# Shaping a nanobody against a hemerythrin domain

The site on this hemerythrin domain-containing protein from Bacillota is a largely helical surface where leucines lie among glutamates, lysine and arginines. A binder has to cover the hydrocarbon while leaving the neighboring charges either paired or in water.

Target sequence: MGNLDMLKKQHEEVLALIKTIRGMVAEHPEEKSKEIAFHINALSGKLKMHLMSEDQFLYPSLMQSRSQTIRNTAQTFNREMGNLAQLFHSFAQQYNTPSKIIQNKHQFIAESQKIFRLIEERTKNEDTKLYPLITAK

Starting nanobody (VHH) sequence: QVQLQESGGGLVQPGGSLRLSCAASGDTSNLIEMGWYRQSPGKQRELVATIDVLGLADHVYSVKGRFTISRENAKNAWYLQMNSLKPEDTGVYYCHAFGLLNRESWGQGTQVTVSS

In silico complex, binder last:
Amino acid sequence: MGNLDMLKKQHEEVLALIKTIRGMVAEHPEEKSKEIAFHINALSGKLKMHLMSEDQFLYPSLMQSRSQTIRNTAQTFNREMGNLAQLFHSFAQQYNTPSKIIQNKHQFIAESQKIFRLIEERTKNEDTKLYPLITAK
Amino acid sequence: QVQLQESGGGLVQPGGSLRLSCAASGDTSNLIEMGWYRQSPGKQRELVATIDVLGLADHVYSVKGRFTISRENAKNAWYLQMNSLKPEDTGVYYCHAFGLLNRESWGQGTQVTVSS
């Protein structure tokens, strides 16, 4: 249960970074491009840490379950997180400097809205569908 | 670099059903959202429904409860099941894919005509 609290805290940190970036993009994306790029890089690091935490603590526990349904659910979530991590990596590489954001402003706005929604959707699904399986044993 | 091919349009009476299909080919690795748009005569193209790579679907209010978007990942395909069709649903329906790295794609369109 201590490790589950750490995973949920990491969700809060990821969502807080997304909220910060959305605020800057909605107001002044050209003027805030340096701060936006900084927070995109911070978000990339937080997502990497979150995936490592799940690989270290969550998935080993769930894959030891005697329930095939729990093991299959964990495998599906693990694959989805890997896919989302690759998508976010591509997004971050495209927009990780102020000049890349400025030169591609409309593209950046459209892509960030969609990738952030995917991250938010995934963290909600983990909180409501995956993490309770740890306590269900 | 993603190419989209629609099928399943046609002529149907009010209250009838159609199922539109969209097949994607090419490099689909950066797709994050897919959708269906339509264009009625004399009007601009408008969104009908979307589905993302995690399976979350969203439908515009005028079709909610009547249309259902779905996805079949193994075939790189998306579908629009259209039930309880009305004359105002008449138009050209376009498959749409949104990808990272400026990889947005449109199909050529398929005609749906709802007429008594």
């Amino acid at each position: 249960m201590g490790n589950l609290d750490m995973l949920k805290k990491q969700h809060e940190e990821v969502l807080a970074l997304i909220k910060t970036i959305r605020g800057m993009v909605a107001e002044h994306p050209e003027e805030k491009s340096k701060e936006i790029a900084f927070h995109i890089n911070a978000l990339s690091g937080k997502l990497k840490m979150h995936l490592m935490s799940e690989d270290q603590f969550l998935y080993p526990s769930l894959m030891q379950s005697r329930s095939q349904t729990i093991r299959n659910t964990a495998q599906t979530f693990n694959r989805e997180m890997g896919n989302l991590a690759q998508l976010f990596h591509s997004f971050a590489q495209q927009y990780n400097t102020p000049s890349k954001i400025i030169q591609n402003k409309h593209q950046f706005i459209a892509e960030s809205q969609k990738i952030f929604r995917l991250i938010e959707e995934r963290t909600k699904n983990e909180d409501t569908k995956l993490y309770p399986l740890i306590t269900a044993k | 670099q993603v190419q989209l091919q629609e099928s399943g349009g046609g002529l149907v009476q009010p209250g009838g059903s159609l199922r539109l299909s969209c097949a994607a080919s090419g490099d689909t690795s950066n797709l994050i959202e897919m959708g269906w748009y339509r264009q009625s005569p004399g009007k601009q193209r408008e969104l009908v429904a979307t589905i993302d790579v995690l399976g979350l679907a969203d439908h515009v209010y005028s079709v909610k409860g009547r249309f259902t978007i779905s996805r079949e990942n193994a075939k790189n395909a998306w579908y629009l099941q259209m039930n309880s069709l009305k004359p105002e649903d008449t138009g050209v329906y376009y498959c749409h894919a949104f990808g990272l790295l400026n990889r947005e794609s449109w199909g050529q369109g398929t005609q749906v005509t709802v007429s008594s």

Every complex here is a model, and every outcome is computed rather than measured. Residues are numbered sequentially along each chain, not by an antibody scheme. All changes are in the binder.

## Trial 1: p.Ile32Met

With p.Ile32Met, predicted binding is improved, and this becomes the running best. In CDR1, isoleucine lies against target Leu87, Lys114 and Leu118. Methionine keeps these and adds target Glu111 and Ile115, probably because its longer, flexible chain reaches further across the surface.

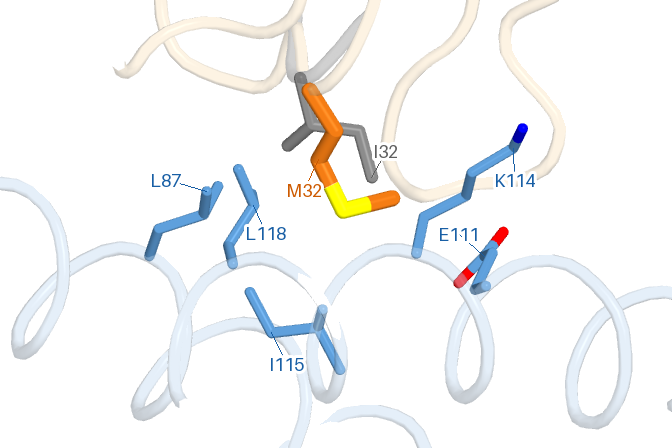
The p.Ile32Met change by target Leu87, Ile115 and Leu118, with the old side chain gray, the new orange and target residues blue. Only one of the repeated predictions is pictured each time, with dashes for its possible hydrogen bonds; the text goes by what most predictions agree on, which may be fewer bonds.

## Trial 2: p.Phe98Tyr/p.Leu101Gly

The CDR3 pair p.Phe98Tyr/p.Leu101Gly ranks better and is carried forward. Tyrosine gives up target Ala110 but stays against Glu111 and Lys114, adding a hydrogen bond to Glu111. Glycine loses leucine's contact with target Gln94 and retains the backbone hydrogen bond to Glu111. A hydroxyl suits a carboxylate, but either change could explain the gain.

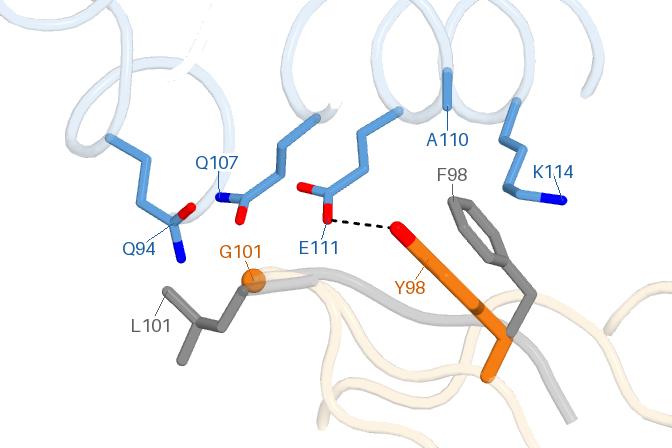
The p.Phe98Tyr/p.Leu101Gly changes with target Gln94, Glu111 and Lys114.

## Trial 3: p.Asn30Leu/p.Tyr98Val

Predicted affinity is much lower for p.Asn30Leu/p.Tyr98Val. In CDR1, leucine only grazes target Leu87 and Ser90, as asparagine does. Valine loses tyrosine's hydrogen bond and packing with target Glu111 and scarcely reaches Lys114. The missing ring is a plausible cause, though it is not isolated.

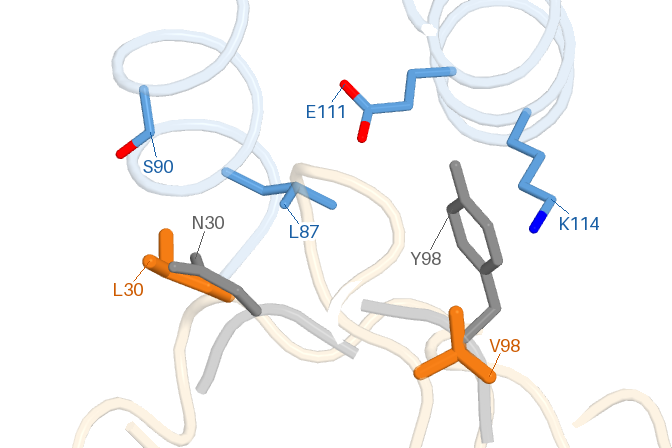
The p.Asn30Leu/p.Tyr98Val changes with target Leu87, Ser90, Glu111 and Lys114.

## Trial 4: p.Asn30Tyr

The calculation strongly disfavors p.Asn30Tyr. Asparagine sits at the fringe of target Leu87 and Ser90, whereas the tyrosine variant cannot be placed reliably, so no new contacts can explain the result.

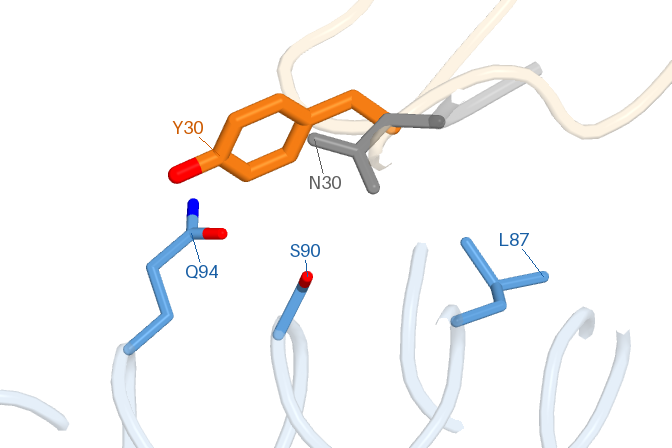
The p.Asn30Tyr change near target Leu87, Ser90 and Gln94.

## Trial 5: p.Leu56Ser

Predicted binding is essentially unchanged by p.Leu56Ser, and the running best stays. The CDR2 leucine rests on target Arg117 and Glu121, while serine just brushes Glu121. That packing apparently contributes little.

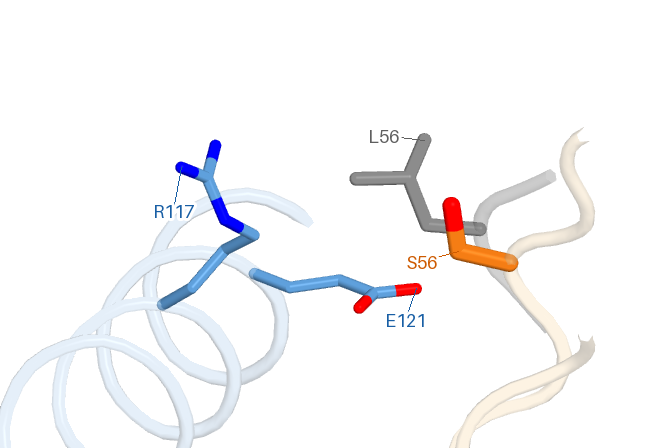
The p.Leu56Ser change beside target Arg117 and Glu121.

## Trial 6: p.Tyr98His/p.Asn102Lys

Computed binding goes down with p.Tyr98His/p.Asn102Lys. Histidine still touches target Lys114 and hydrogen-bonds to Glu111, but no longer packs against that glutamate. In CDR3, lysine preserves asparagine's contact with target Gln107 and its backbone bond to Glu111. The smaller ring or the added charge may be responsible.

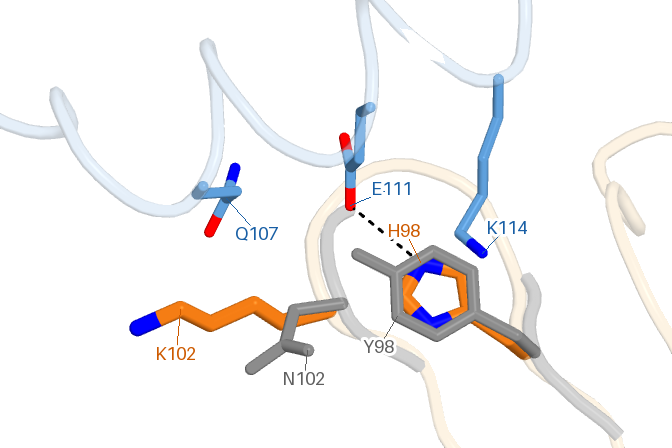
The p.Tyr98His/p.Asn102Lys changes with target Gln107, Glu111 and Lys114.

## Trial 7: p.Leu100Phe/p.Gly101Arg

The p.Leu100Phe/p.Gly101Arg variant ranks far worse. In the running best, this CDR3 leucine fits against target Leu87, Ser90, Phe91 and Glu111, and the glycine backbone bonds to Glu111. The variant has no dependable modeled position, so crowding by the larger side chains is only a guess.

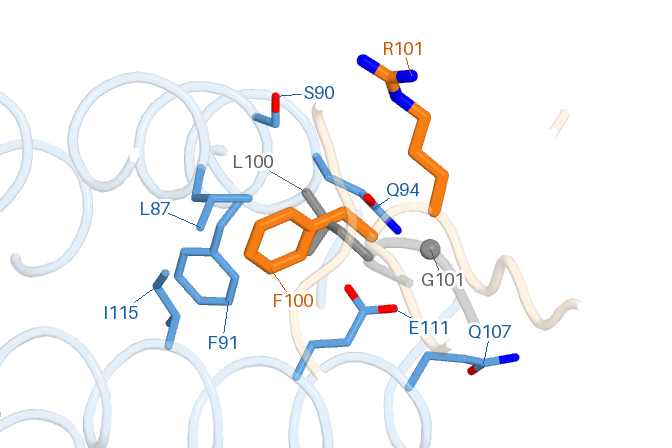
The p.Leu100Phe/p.Gly101Arg changes with target Leu87, Phe91, Gln94 and Glu111.

## Trial 8: p.Glu104Gln

Predicted affinity is higher with p.Glu104Gln, which joins the running best. Neither residue at this CDR3 position holds a lasting target contact, although binder Met32 regains a contact with target Glu111 lost in trial 2. Removing a negative charge may act indirectly, but the contacts do not settle why.

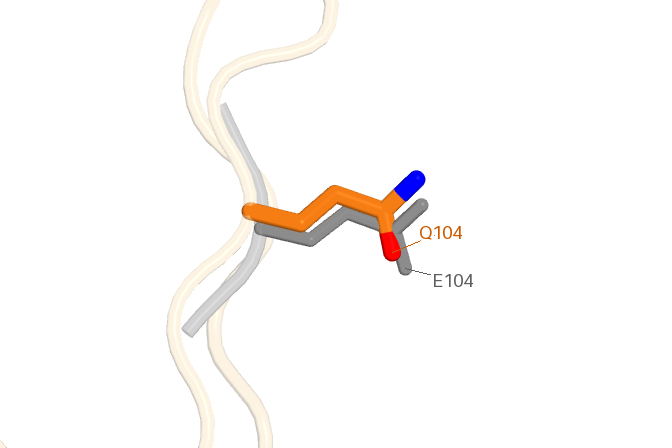
The p.Glu104Gln change, with no target residue near enough to draw.

## Trial 9: p.Ser29Gln/p.Gly101Tyr

For p.Ser29Gln/p.Gly101Tyr, predicted binding is greatly reduced. In CDR1, serine skims target Gln86 and Leu87, and glutamine only Leu87. Tyrosine keeps the backbone bond to target Glu111 and reaches Gln94. Despite some added packing elsewhere, binder Met32 leaves target Ile115, and binder Asn30 and Tyr98 lose hydrogen bonds to target Ser90 and Glu111, respectively. The extra bulk may displace both loops.

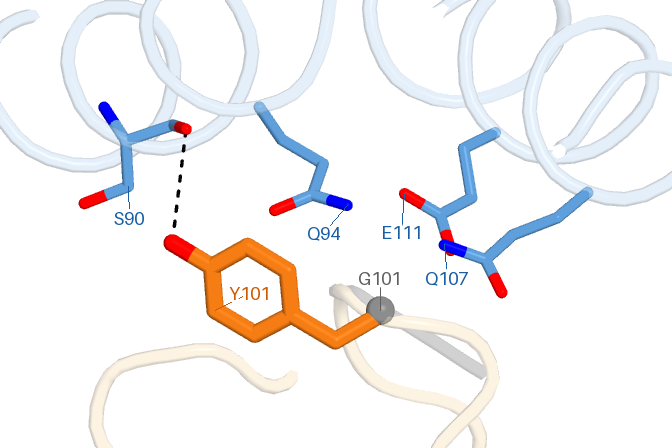
The p.Gly101Tyr change with target Ser90, Gln94, Gln107 and Glu111.

## Trial 10: p.Leu54Ile/p.Leu56Pro

The CDR2 pair p.Leu54Ile/p.Leu56Pro is favored by the calculation and kept. Isoleucine retains target Met81, Leu118 and Glu121, exchanging Arg122 for the nonpolar Leu84. Proline leaves target Arg117 and only grazes Glu121. In the binder framework, Arg71 gains a salt bridge to target Glu80, and Asn73 a hydrogen bond to that glutamate's backbone. Both new residues restrict backbone motion and may together reseat the loop.

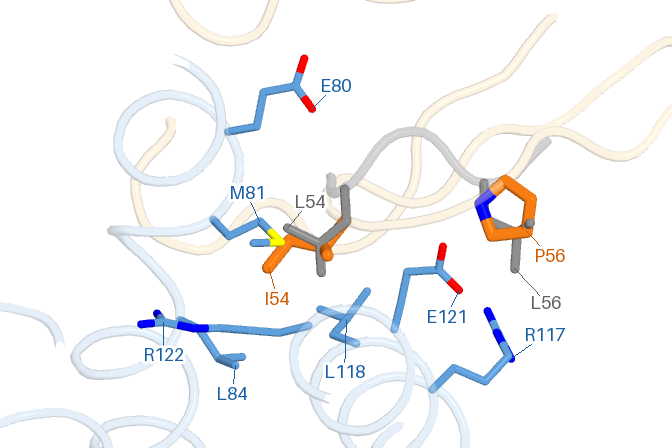
The p.Leu54Ile/p.Leu56Pro changes with target Glu80, Met81, Leu84, Leu118 and Glu121.

## Trial 11: p.Glu33Leu/p.Ile54Leu

Computed binding goes down sharply with p.Glu33Leu/p.Ile54Leu. The CDR1 glutamate forms salt bridges with target Lys114 and Arg117, whereas leucine merely leans on Lys114. Binder position 54 trades target Met81 and Glu121 for Asn83, and binder Asn73 loses its bond to target Glu80. Since earlier running bests carry Leu54, lost charge pairing seems the likelier cause, though this is unproven.

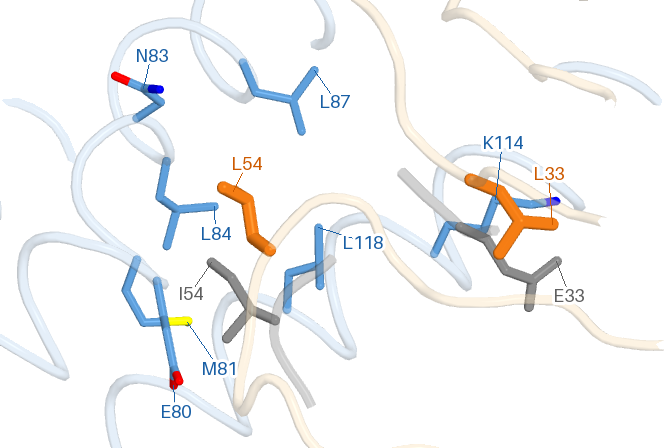
The p.Glu33Leu/p.Ile54Leu changes with target Met81, Asn83, Lys114 and Leu118.

## Trial 12: p.Val53Gly

On its own, p.Val53Gly ranks worse. The CDR2 valine covers target Leu118, while glycine makes no persistent contact. Among other shifts, binder Glu33 loses its salt bridge to target Arg117. Valine probably supplies both nonpolar contact and loop support.

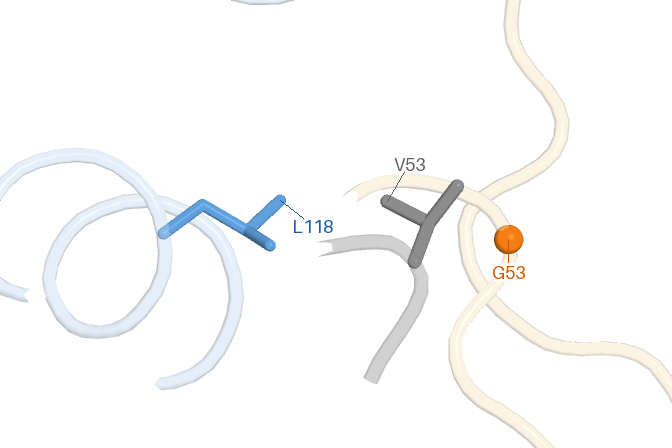
The p.Val53Gly change beside target Leu118.

## Trial 13: p.Ser29Ile

With p.Ser29Ile, predicted affinity is far lower. Serine makes only glancing contact with target Leu87, and the variant's placement is uncertain, leaving the drop unexplained.

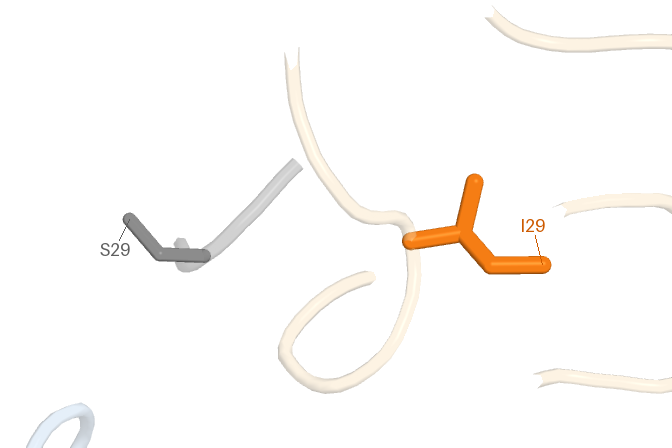
The p.Ser29Ile variant laid onto the earlier design's pose, with no target residue near enough to draw.

## Trial 14: p.Asn30Asp/p.Asn102Gly

The calculation disfavors p.Asn30Asp/p.Asn102Gly. Aspartate hydrogen-bonds to target Ser90, as asparagine does in some models. Glycine keeps the backbone bond to target Glu111 but loses Gln107. Other contacts rearrange, and the bridge from binder Glu33 to target Arg117 breaks. Neither change can be singled out.

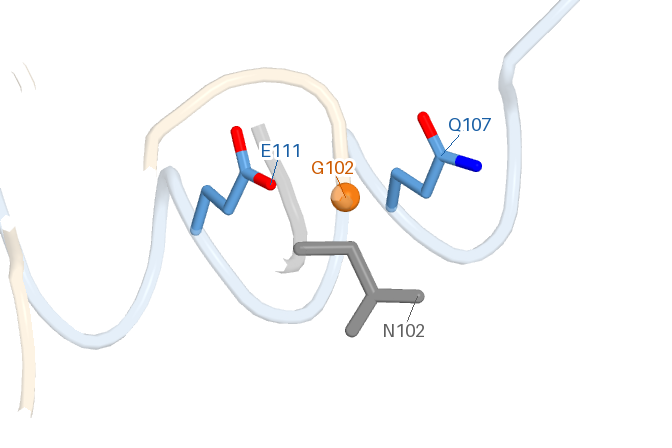
The p.Asn102Gly change with target Gln107 and Glu111.

## Trial 15: p.Asp52Leu

Computed binding goes up with p.Asp52Leu, and the change is kept. The CDR2 aspartate touches target Leu118 and forms a salt bridge with Arg117; leucine packs against both. Binder Glu33 also loses its bridge to that arginine, while binder Ile54 gains target Arg122. Covering hydrocarbon here may be worth more than ion pairs that require stripping water from a carboxylate.

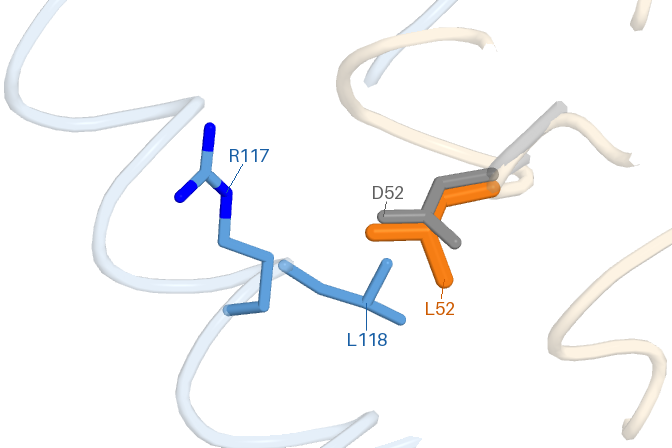
The p.Asp52Leu change against target Arg117 and Leu118.

## Trial 16: p.Ile54Val/p.Asn102Val

Predicted binding is much reduced by p.Ile54Val/p.Asn102Val. Binder Val54 keeps target Met81 but loses Leu84, Leu118, Glu121 and Arg122. Binder Val102 preserves the contacts with target Gln107 and Glu111. This points toward the shortened side chain at position 54, without isolating it.

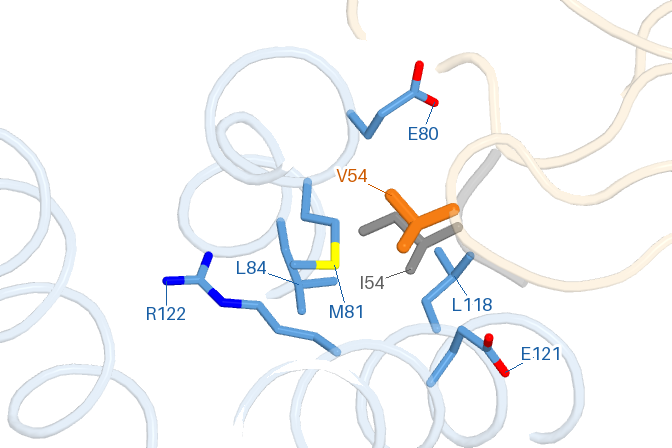
The p.Ile54Val change with target Met81, Leu84, Leu118, Glu121 and Arg122.

## The resulting design

The best design overall comes from trial 15 and carries p.Ile32Met/p.Asp52Leu/p.Leu54Ile/p.Leu56Pro/p.Phe98Tyr/p.Leu101Gly/p.Glu104Gln. It ranks far better than the start, and its interface is predicted with confidence.

Final sequence: QVQLQESGGGLVQPGGSLRLSCAASGDTSNLMEMGWYRQSPGKQRELVATILVIGPADHVYSVKGRFTISRENAKNAWYLQMNSLKPEDTGVYYCHAYGLGNRQSWGQGTQVTVSS

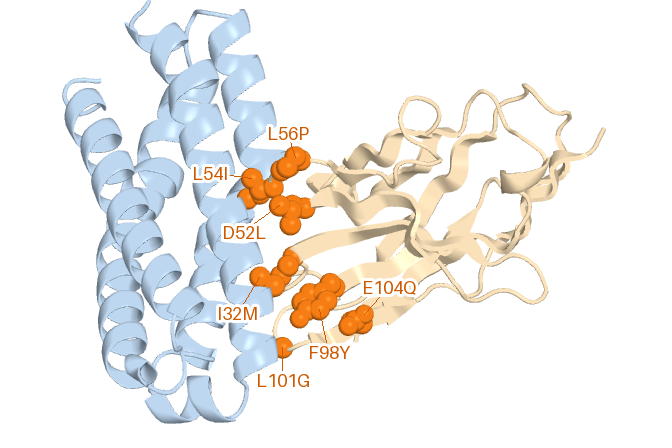
The whole final complex, with the target pale blue, the binder pale orange and side chains that differ from the start as orange spheres.

## What this target wants from a binder

The predictions favor nonpolar coverage of the helices. Binder Met32 reaches target Leu87 and Ile115, binder Leu52, Val53 and Ile54 surround target Leu118, and binder Leu100 meets target Phe91.

The favored designs also supply polar partners. Target Glu111 takes hydrogen bonds from binder Tyr98 and the backbone at positions 101 and 102. Binder Glu33 pairs with target Lys114, and framework Arg71 and Asn73 engage target Glu80. Neutral residues are preferred to the original acids at binder positions 52 and 104, while position 56 seems to need little packing.

The calculation argues against isoleucine at binder position 29, tyrosine at 30 and glycine at 53. Less certainly, because the changes come in pairs, it disfavors more bulk at 100 and 101, smaller side chains at 54 and 98, and removing the charge at 33.